The target is a histidine phosphatase family protein from Liquorilactobacillus.

Target sequence: MKLYFVRHGLTKINQAACFNGGQSDSSLTMDGKKAALSLGKQLQQVKFANCYSSPQKRALTTAELVMSQNKVTPATTPIIVPQLREMNLGEWDGTPISQHQHEAAFNDYFQHPARFPAEKIGAESYVALVRRGQLGLKKILFANQRQLRTTNLLIVSHGLLLTALIKSLQNVALDDFRRDGLVPTASVTIVQTFDGKKFETLEWGVSGD

Starting minibinder sequence: MARRTRRRIRRRFRRVLRAFRRDFPGLGRLIRSNSDARELLFKLVEEFPGASPRILENIFDEAII

Modelled complex:
């Protein structure tokens, strides 16, 4: 089974330099849509058994644009998986990032994930994010368990959710999740599994460009 | 804002972009090919005048999550 993890395209809230977490529902920019279509064209010969998406509009629109270019997969509606939502950033969600730069939690959020005091701002911890993402993946794998040998799945989500999930599948320590940056917008990361327990990353953050 | 301040920001932006191309080639390609991403990085360089390229990369990634 190959899992095609796609991060949504660039959004308007990204342009305003705001936090864009699980409480925000921003739309793609024109360039964000164009990048999603370009990625879809690169993947046009990949036959997907199913397409899964975060419920958030930016991810769902990206899933639809990617699939619109596909030449070999029958037309299908993305299956919504609530567990694929972006990290809940609580009080930070939809606010300018620069507004928070002097808060103690700001440094921990970026540099010390394991000690990020998420509860102080009503946010999700990185541990909770990983658990939720893994639960969503477990549901997807269970729904496709009879097709593990040759199945391709499209899974569209967000920068933090996907990076944390994929890093956790590789047993990367919590504090190291951000070390190599996040998966790029409108990119695909391809992960292979034969048993739903061991995972190998084949490609990291490839754009359709 | 004074022309000198804007010129200083432009100079720093180009320095940050060179660091991104060297250390984060995926982001470097995105900023080169995508005007919205380029405008975002310029805004962040202006809003975080003391931030290193590594810190700006973290904030840039956050702004596009």

Every structure and effect described here comes from computational prediction, and no binding was measured.

The first variant has asparagine in place of the binder's Asp36, methionine in place of both Arg54 and Glu62, and aspartate in place of Glu57. It is expected to hurt. The model cannot place it reliably, so only the old contacts offer clues. Glu62, in the fourth helix, sits among the target's Phe19, Tyr109 and Phe110, with a hydrogen bond to Tyr109 and a salt bridge to Arg178. Methionine cannot replace those polar links, a plausible cost, though any of the four substitutions could contribute.

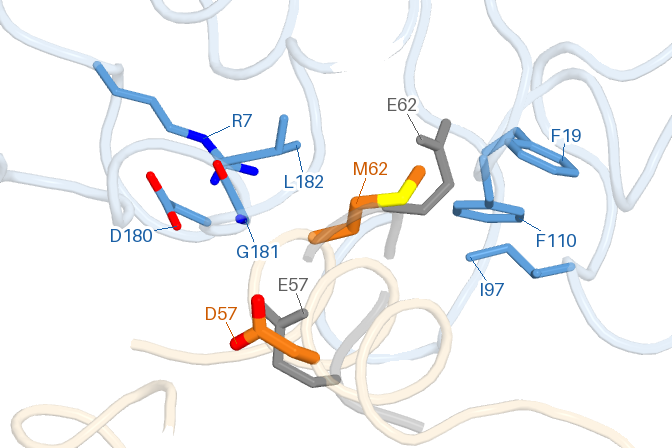
Methionine in place of Glu62 and aspartate in place of Glu57 near target Arg7, Phe19 and Phe110, with old side chains gray, new ones orange and target residues blue. Here and below, any dashes link polar atoms that lie close in one sampled model; the text counts only contacts that most of the models share.

Leucine in place of Ile65, the binder's C-terminal residue, is predicted to boost binding. Both side chains rest against the target's Asn20, Glu86 and Leu160, with a backbone hydrogen bond to His8. With leucine, the backbone also bonds to target Arg58. Moving the branch farther from the main chain may let the terminus settle more snugly. This variant becomes the parent.

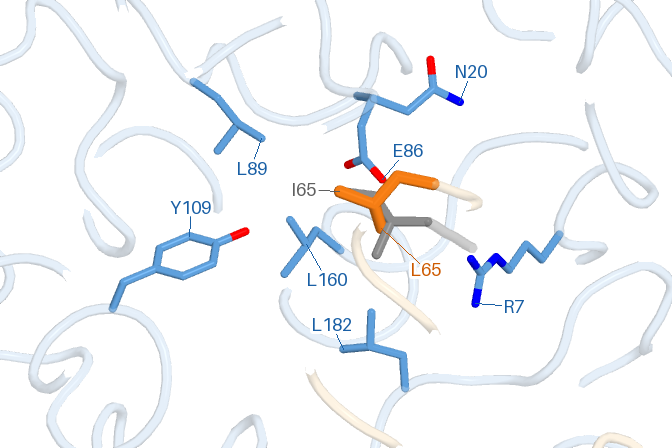
Leucine in place of Ile65, with target Asn20, Glu86 and Leu160.

Aspartate in place of Glu47, in the third helix, is predicted to be harmless. The shorter acid still touches target Ser98, and a backbone hydrogen bond with Gln101 appears. Meanwhile, binder Lys43 loses its hydrogen bond to the backbone of target Gln15, and binder Ile64 leaves target Ile13. These shifts may cancel out, and the parent stays.

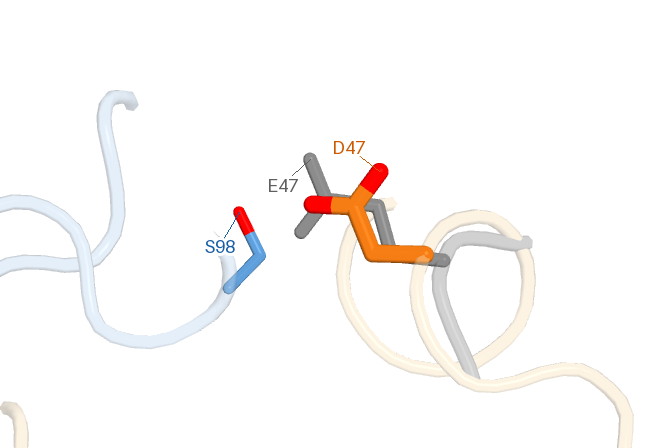
Aspartate in place of Glu47, beside target Ser98.

With lysine in place of Glu47 and valine in place of Leu65, little change in binding is predicted. Lysine only grazes target Ser98, while the smaller valine loses the terminal hydrogen bonds and sits loosely in its site. New contacts from binder Asp36 and Glu39 to target Gln15, and from binder Ala63 to target Ala17, may compensate. Neither substitution is kept.

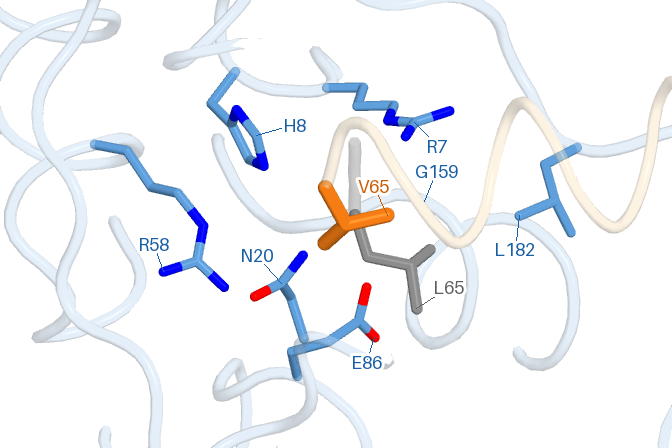
Valine in place of Leu65, among target His8, Asn20, Arg58 and Glu86.

Methionine in place of Phe48, in the loop after the third helix, is predicted to diminish binding. It reaches the same target residues, Ser98, Gln101 and Phe106, but a flexible chain probably covers them less well than a flat, rigid ring. Elsewhere, the binder's Leu65 also slips away from target Asn20. The parent keeps phenylalanine.

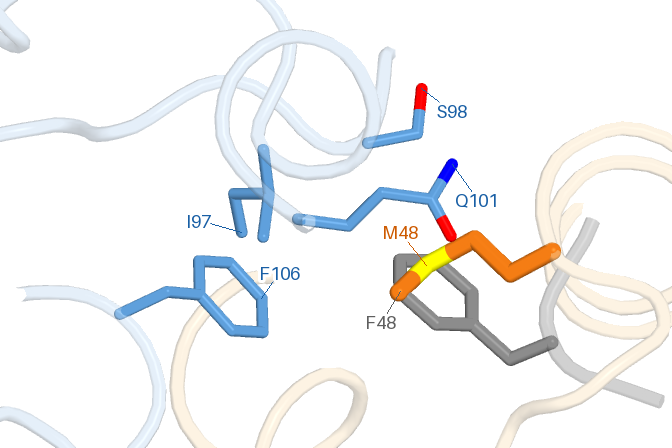
Methionine in place of Phe48, facing target Ile97, Ser98, Gln101 and Phe106.

Glutamate in place of Lys43 is expected to hurt badly. Lysine lies along target Gln15 and Ala16 and donates a hydrogen bond to the Gln15 backbone, whereas glutamate hardly reaches Gln15. Binder Phe48 also loses target Phe106. The hydrogen bond alone is an unlikely explanation, since it vanished harmlessly in the Asp47 variant. The shorter reach and reversed charge may unsettle the third helix.

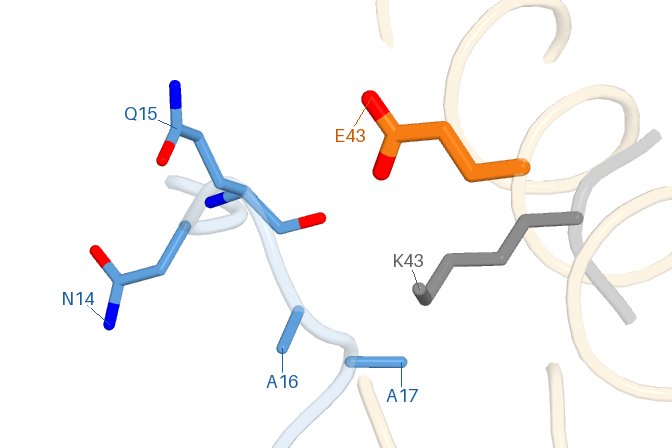
Glutamate in place of Lys43, alongside target Gln15, Ala16 and Ala17.

The next variant combines asparagine in place of Asp36, leucine in place of Glu39, valine in place of Asp61 and tyrosine in place of Ile64. It is predicted to be very harmful, and no dependable complex emerges. Valine cannot form Asp61's salt bridge with target Arg7, and tyrosine may be too bulky for the spot Ile64 fills against target Leu10 and Ile13. Both are reasonable suspects, but neither is tested alone.

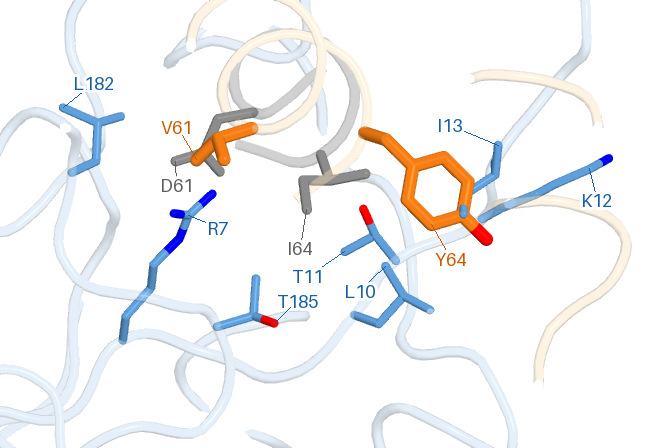
Tyrosine in place of Ile64 and valine in place of Asp61, overlaid on the parent's pose near target Arg7, Leu10 and Ile13.

Aspartate in place of Glu47, now together with leucine in place of Ile59, is expected to help. Asp47 forms a hydrogen bond with target Ser98. In the fourth helix, residue 59 shifts from the target's Ile97 and Phe110 to Phe106 and Phe110, putting a hydrophobic side chain against two aromatic rings. Since Asp47 alone made no real difference, the gain probably comes from leucine or from the pairing. Both substitutions enter the new parent.

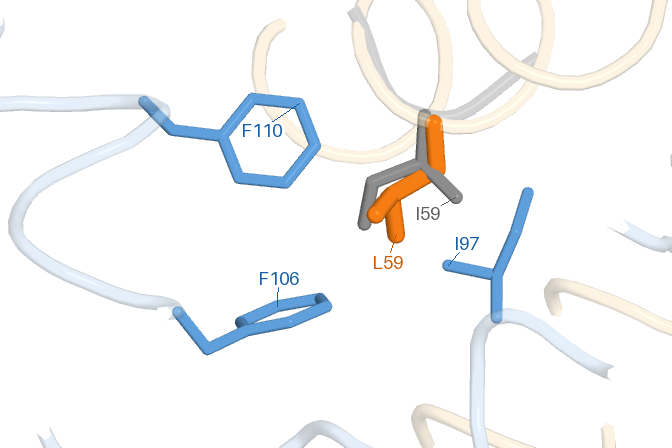
Leucine in place of Ile59, with target Ile97, Phe106 and Phe110.

Lysine in place of Glu62 is predicted to diminish binding sharply. The model finds no convincing arrangement for this variant. Glutamate accepts a hydrogen bond from target Tyr109 and pairs with Arg178, while lysine would bring a positive charge up to that arginine. This single substitution suggests that the site needs an acid, which also fits the earlier result with methionine.

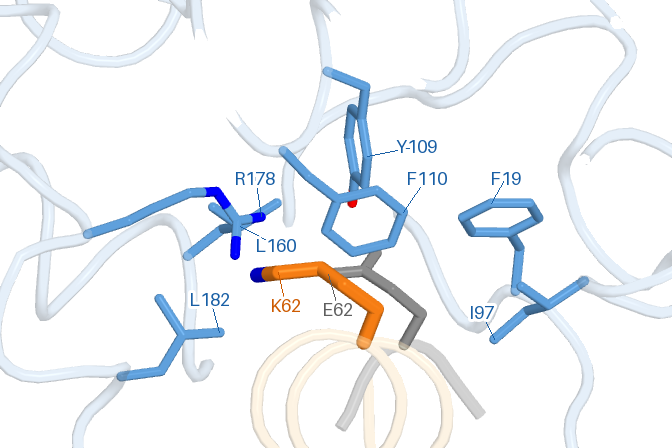
Lysine in place of Glu62, near target Phe19, Tyr109, Phe110 and Arg178.

Tyrosine in place of both Lys43 and Asn58, tryptophan in place of Arg54 and serine in place of Asp61 are together expected to hurt a great deal. The variant's position on the target is uncertain. It gives up the lysine that lies along target Gln15 to Ala17 and the acid that pairs with target Arg7. It also adds three large rings, one where the small Asn58 meets target Phe110. Lost charges and crowding could both be at work.

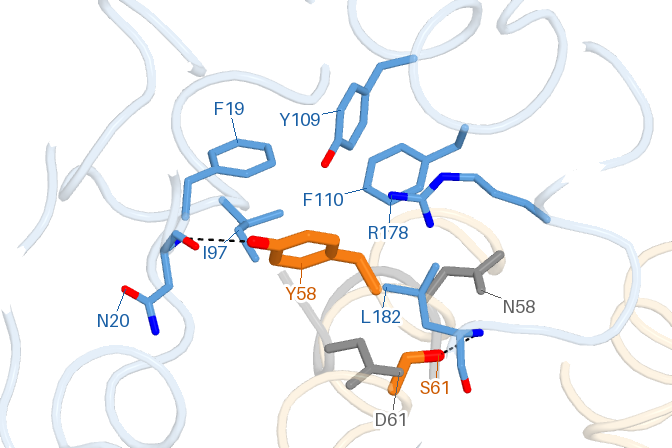
Tyrosine in place of Asn58 and serine in place of Asp61, with target Phe110, Arg178 and Leu182.

Binding is predicted to hold steady with aspartate in place of Glu62. Although one carbon shorter, aspartate keeps the links to target Tyr109 and Arg178, the backbone hydrogen bond with Asn20 and the aromatic neighbors. The carboxylate seems to matter more than the length of the side chain. With no clear gain, the parent is unchanged.

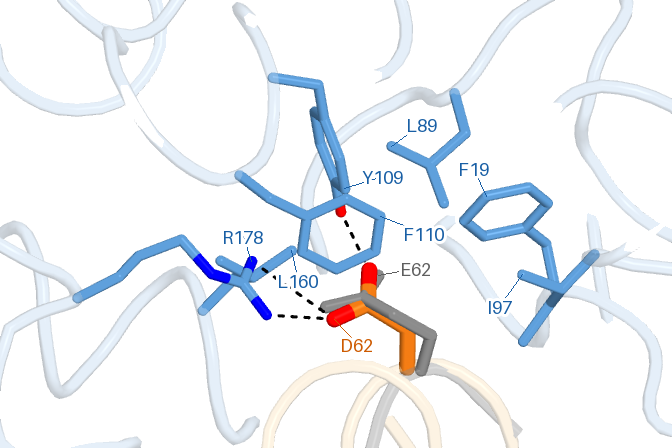
Aspartate in place of Glu62, among target Phe19, Tyr109, Phe110 and Arg178.

Serine in place of Ala2 is predicted to be harmless. Neither residue makes lasting contact with the target from the start of the first helix, so the added hydroxyl presumably has little to act on. It is not carried forward.

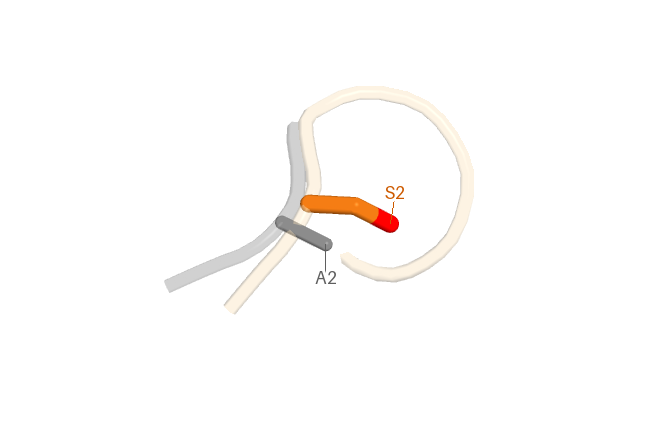
Serine in place of Ala2, with no target residue near enough to show.

Pairing serine in place of Ala2 with proline in place of Gly26 is expected to neither help nor hurt. Ser2 remains clear of the interface. Proline, in the second helix, reaches target Pro184 where glycine had no stable contact, and binder Ile64 regains target Ile13. These small hydrophobic additions apparently count for little, and the parent stays.

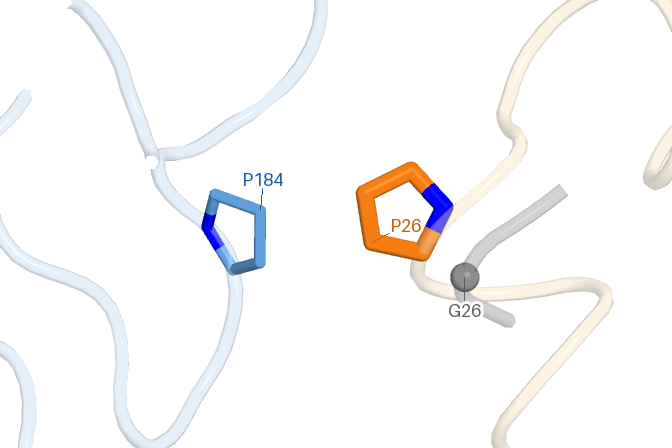
Proline in place of Gly26, next to target Pro184.

For lysine in place of Phe48, the prediction is greatly diminished binding. In the current parent, the ring covers the target's Ile97, Ser98, Gln101 and Phe106, and with lysine the model no longer settles on a trustworthy complex. Burying a charge against this partly hydrophobic patch is probably costly, which would explain why lysine fares worse than methionine did.

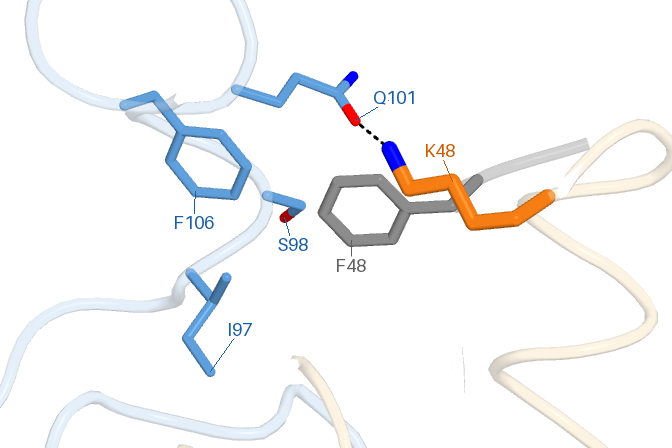
Lysine in place of Phe48, by target Ile97, Ser98, Gln101 and Phe106.

A variant with leucine in place of Phe48, valine in place of Arg54 and methionine in place of both Leu59 and Glu62 is predicted to be very harmful. There is no reliable structure to inspect. It removes both the ring that meets target Phe106 and the acid that meets target Tyr109 and Arg178. Earlier single substitutions mark both positions as sensitive, but the loss cannot be divided among these four.

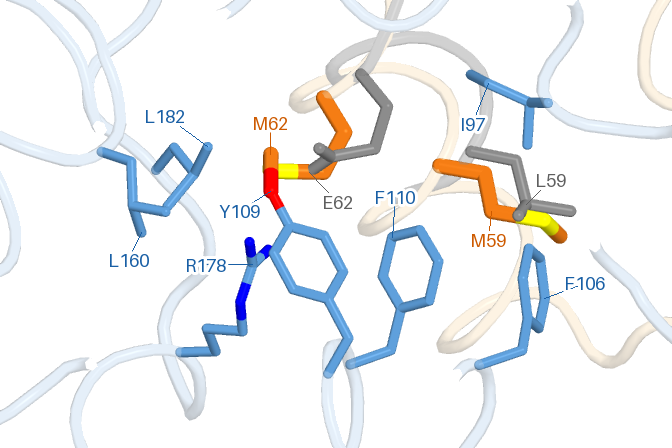
Methionine in place of both Glu62 and Leu59, near target Phe106, Tyr109, Phe110 and Arg178.

Alanine in place of Asp47 plus aspartate in place of Glu62 is expected to hurt. Asp62 again preserves its contacts and was harmless alone on this parent, which points to alanine. A methyl group cannot make the hydrogen bond to target Ser98 and only skims the surface. Since glutamate and lysine were tolerated here in earlier designs, the problem may be losing a polar side chain with some reach, rather than losing the charge.

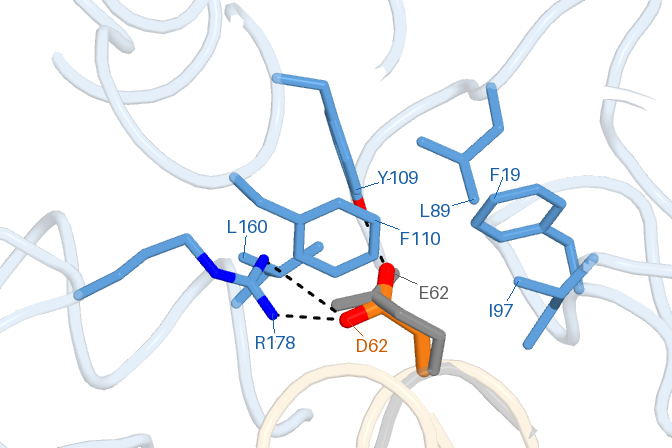
Aspartate in place of Glu62, with target Phe19, Tyr109 and Arg178.

Methionine in place of Arg29, isoleucine in place of both Leu40 and Phe48, and asparagine in place of Asp61 are predicted to diminish binding severely. Residue 29 loses only a faint contact with target Asp209. Ile40 keeps target Ile13 but loses Ala17, and Ile48 no longer reaches target Ile97 or Phe106. Asn61 reduces the salt bridge with target Arg7 to a hydrogen bond. Several weakened contacts probably add up, despite a few new ones elsewhere.

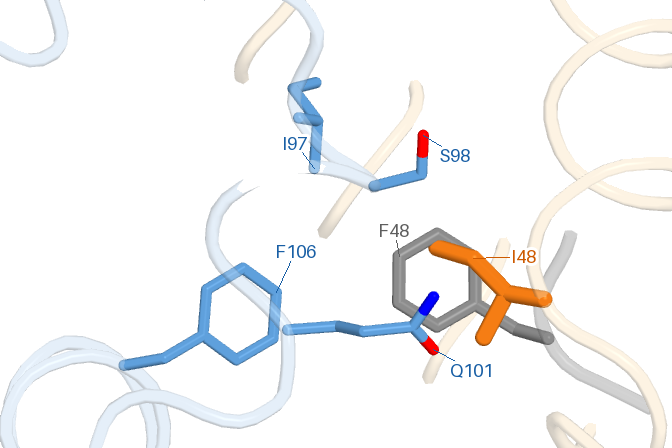
Isoleucine in place of Phe48, opposite target Ile97, Ser98, Gln101 and Phe106.

Proline in place of Gly26, arginine in place of Glu39, tyrosine in place of Leu59 and aspartate in place of Glu62 are together predicted to boost binding. Tyrosine spans the target's Ile97, Phe106 and Phe110, where isoleucine and leucine each covered only part of the patch. Pro26 meets target Pro184, Asp62 keeps the polar links, and Arg39 only brushes target Gln15, as glutamate did. Pro26 and Asp62 made little difference before, so tyrosine is the likeliest contributor, though no variant separates it from Arg39. All four are kept.

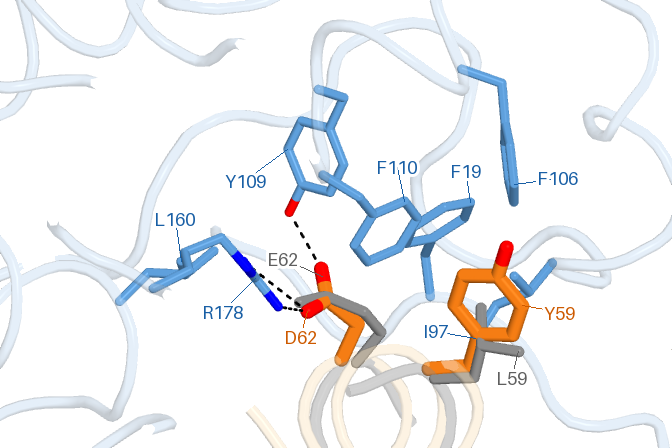
Aspartate in place of Glu62 and tyrosine in place of Leu59, with target Ile97, Phe106, Phe110 and Arg178.

That variant is the best design overall and is predicted to bind far better than the start, with a confidently modelled interface. It carries Pro26, Arg39, Asp47, Tyr59, Asp62 and Leu65.

Final sequence: MARRTRRRIRRRFRRVLRAFRRDFPPLGRLIRSNSDARRLLFKLVEDFPGASPRILENYFDDAIL

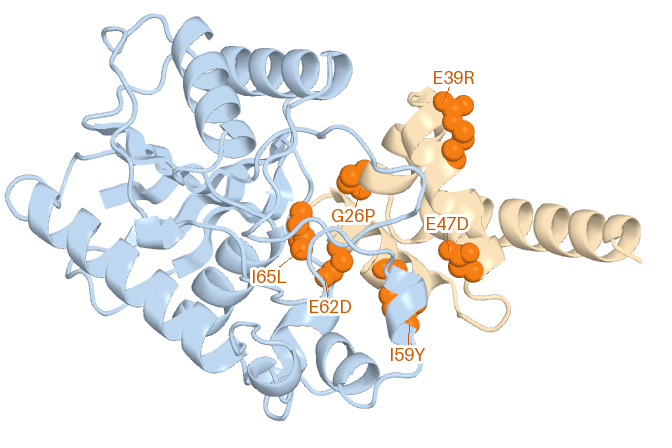
The whole final complex, with the target pale blue, the binder pale orange and the side chains that differ from the start as orange spheres.

Against this target, the predictions favor broad hydrophobic cover of the Ile97, Phe106 and Phe110 patch, best supplied here by the binder's Phe48 and, with less certainty, Tyr59. They favor either acid at binder position 62 to meet target Tyr109 and Arg178. Asp61 against target Arg7 also looks worth keeping, although it was only changed alongside other residues. The binder's tail does well with Ile64 and Leu65, whose side chains nestle into the target while their backbone bonds to its Arg7, His8 and Arg58. In the third helix, the predictions favor Lys43 beside target Ala16 and a polar residue such as Asp47 at target Ser98. The substitutions to avoid are those that remove the ring at 48, the acid at 62 or probably the acid at 61, and above all charge reversals at 43 or 62 and lysine at 48.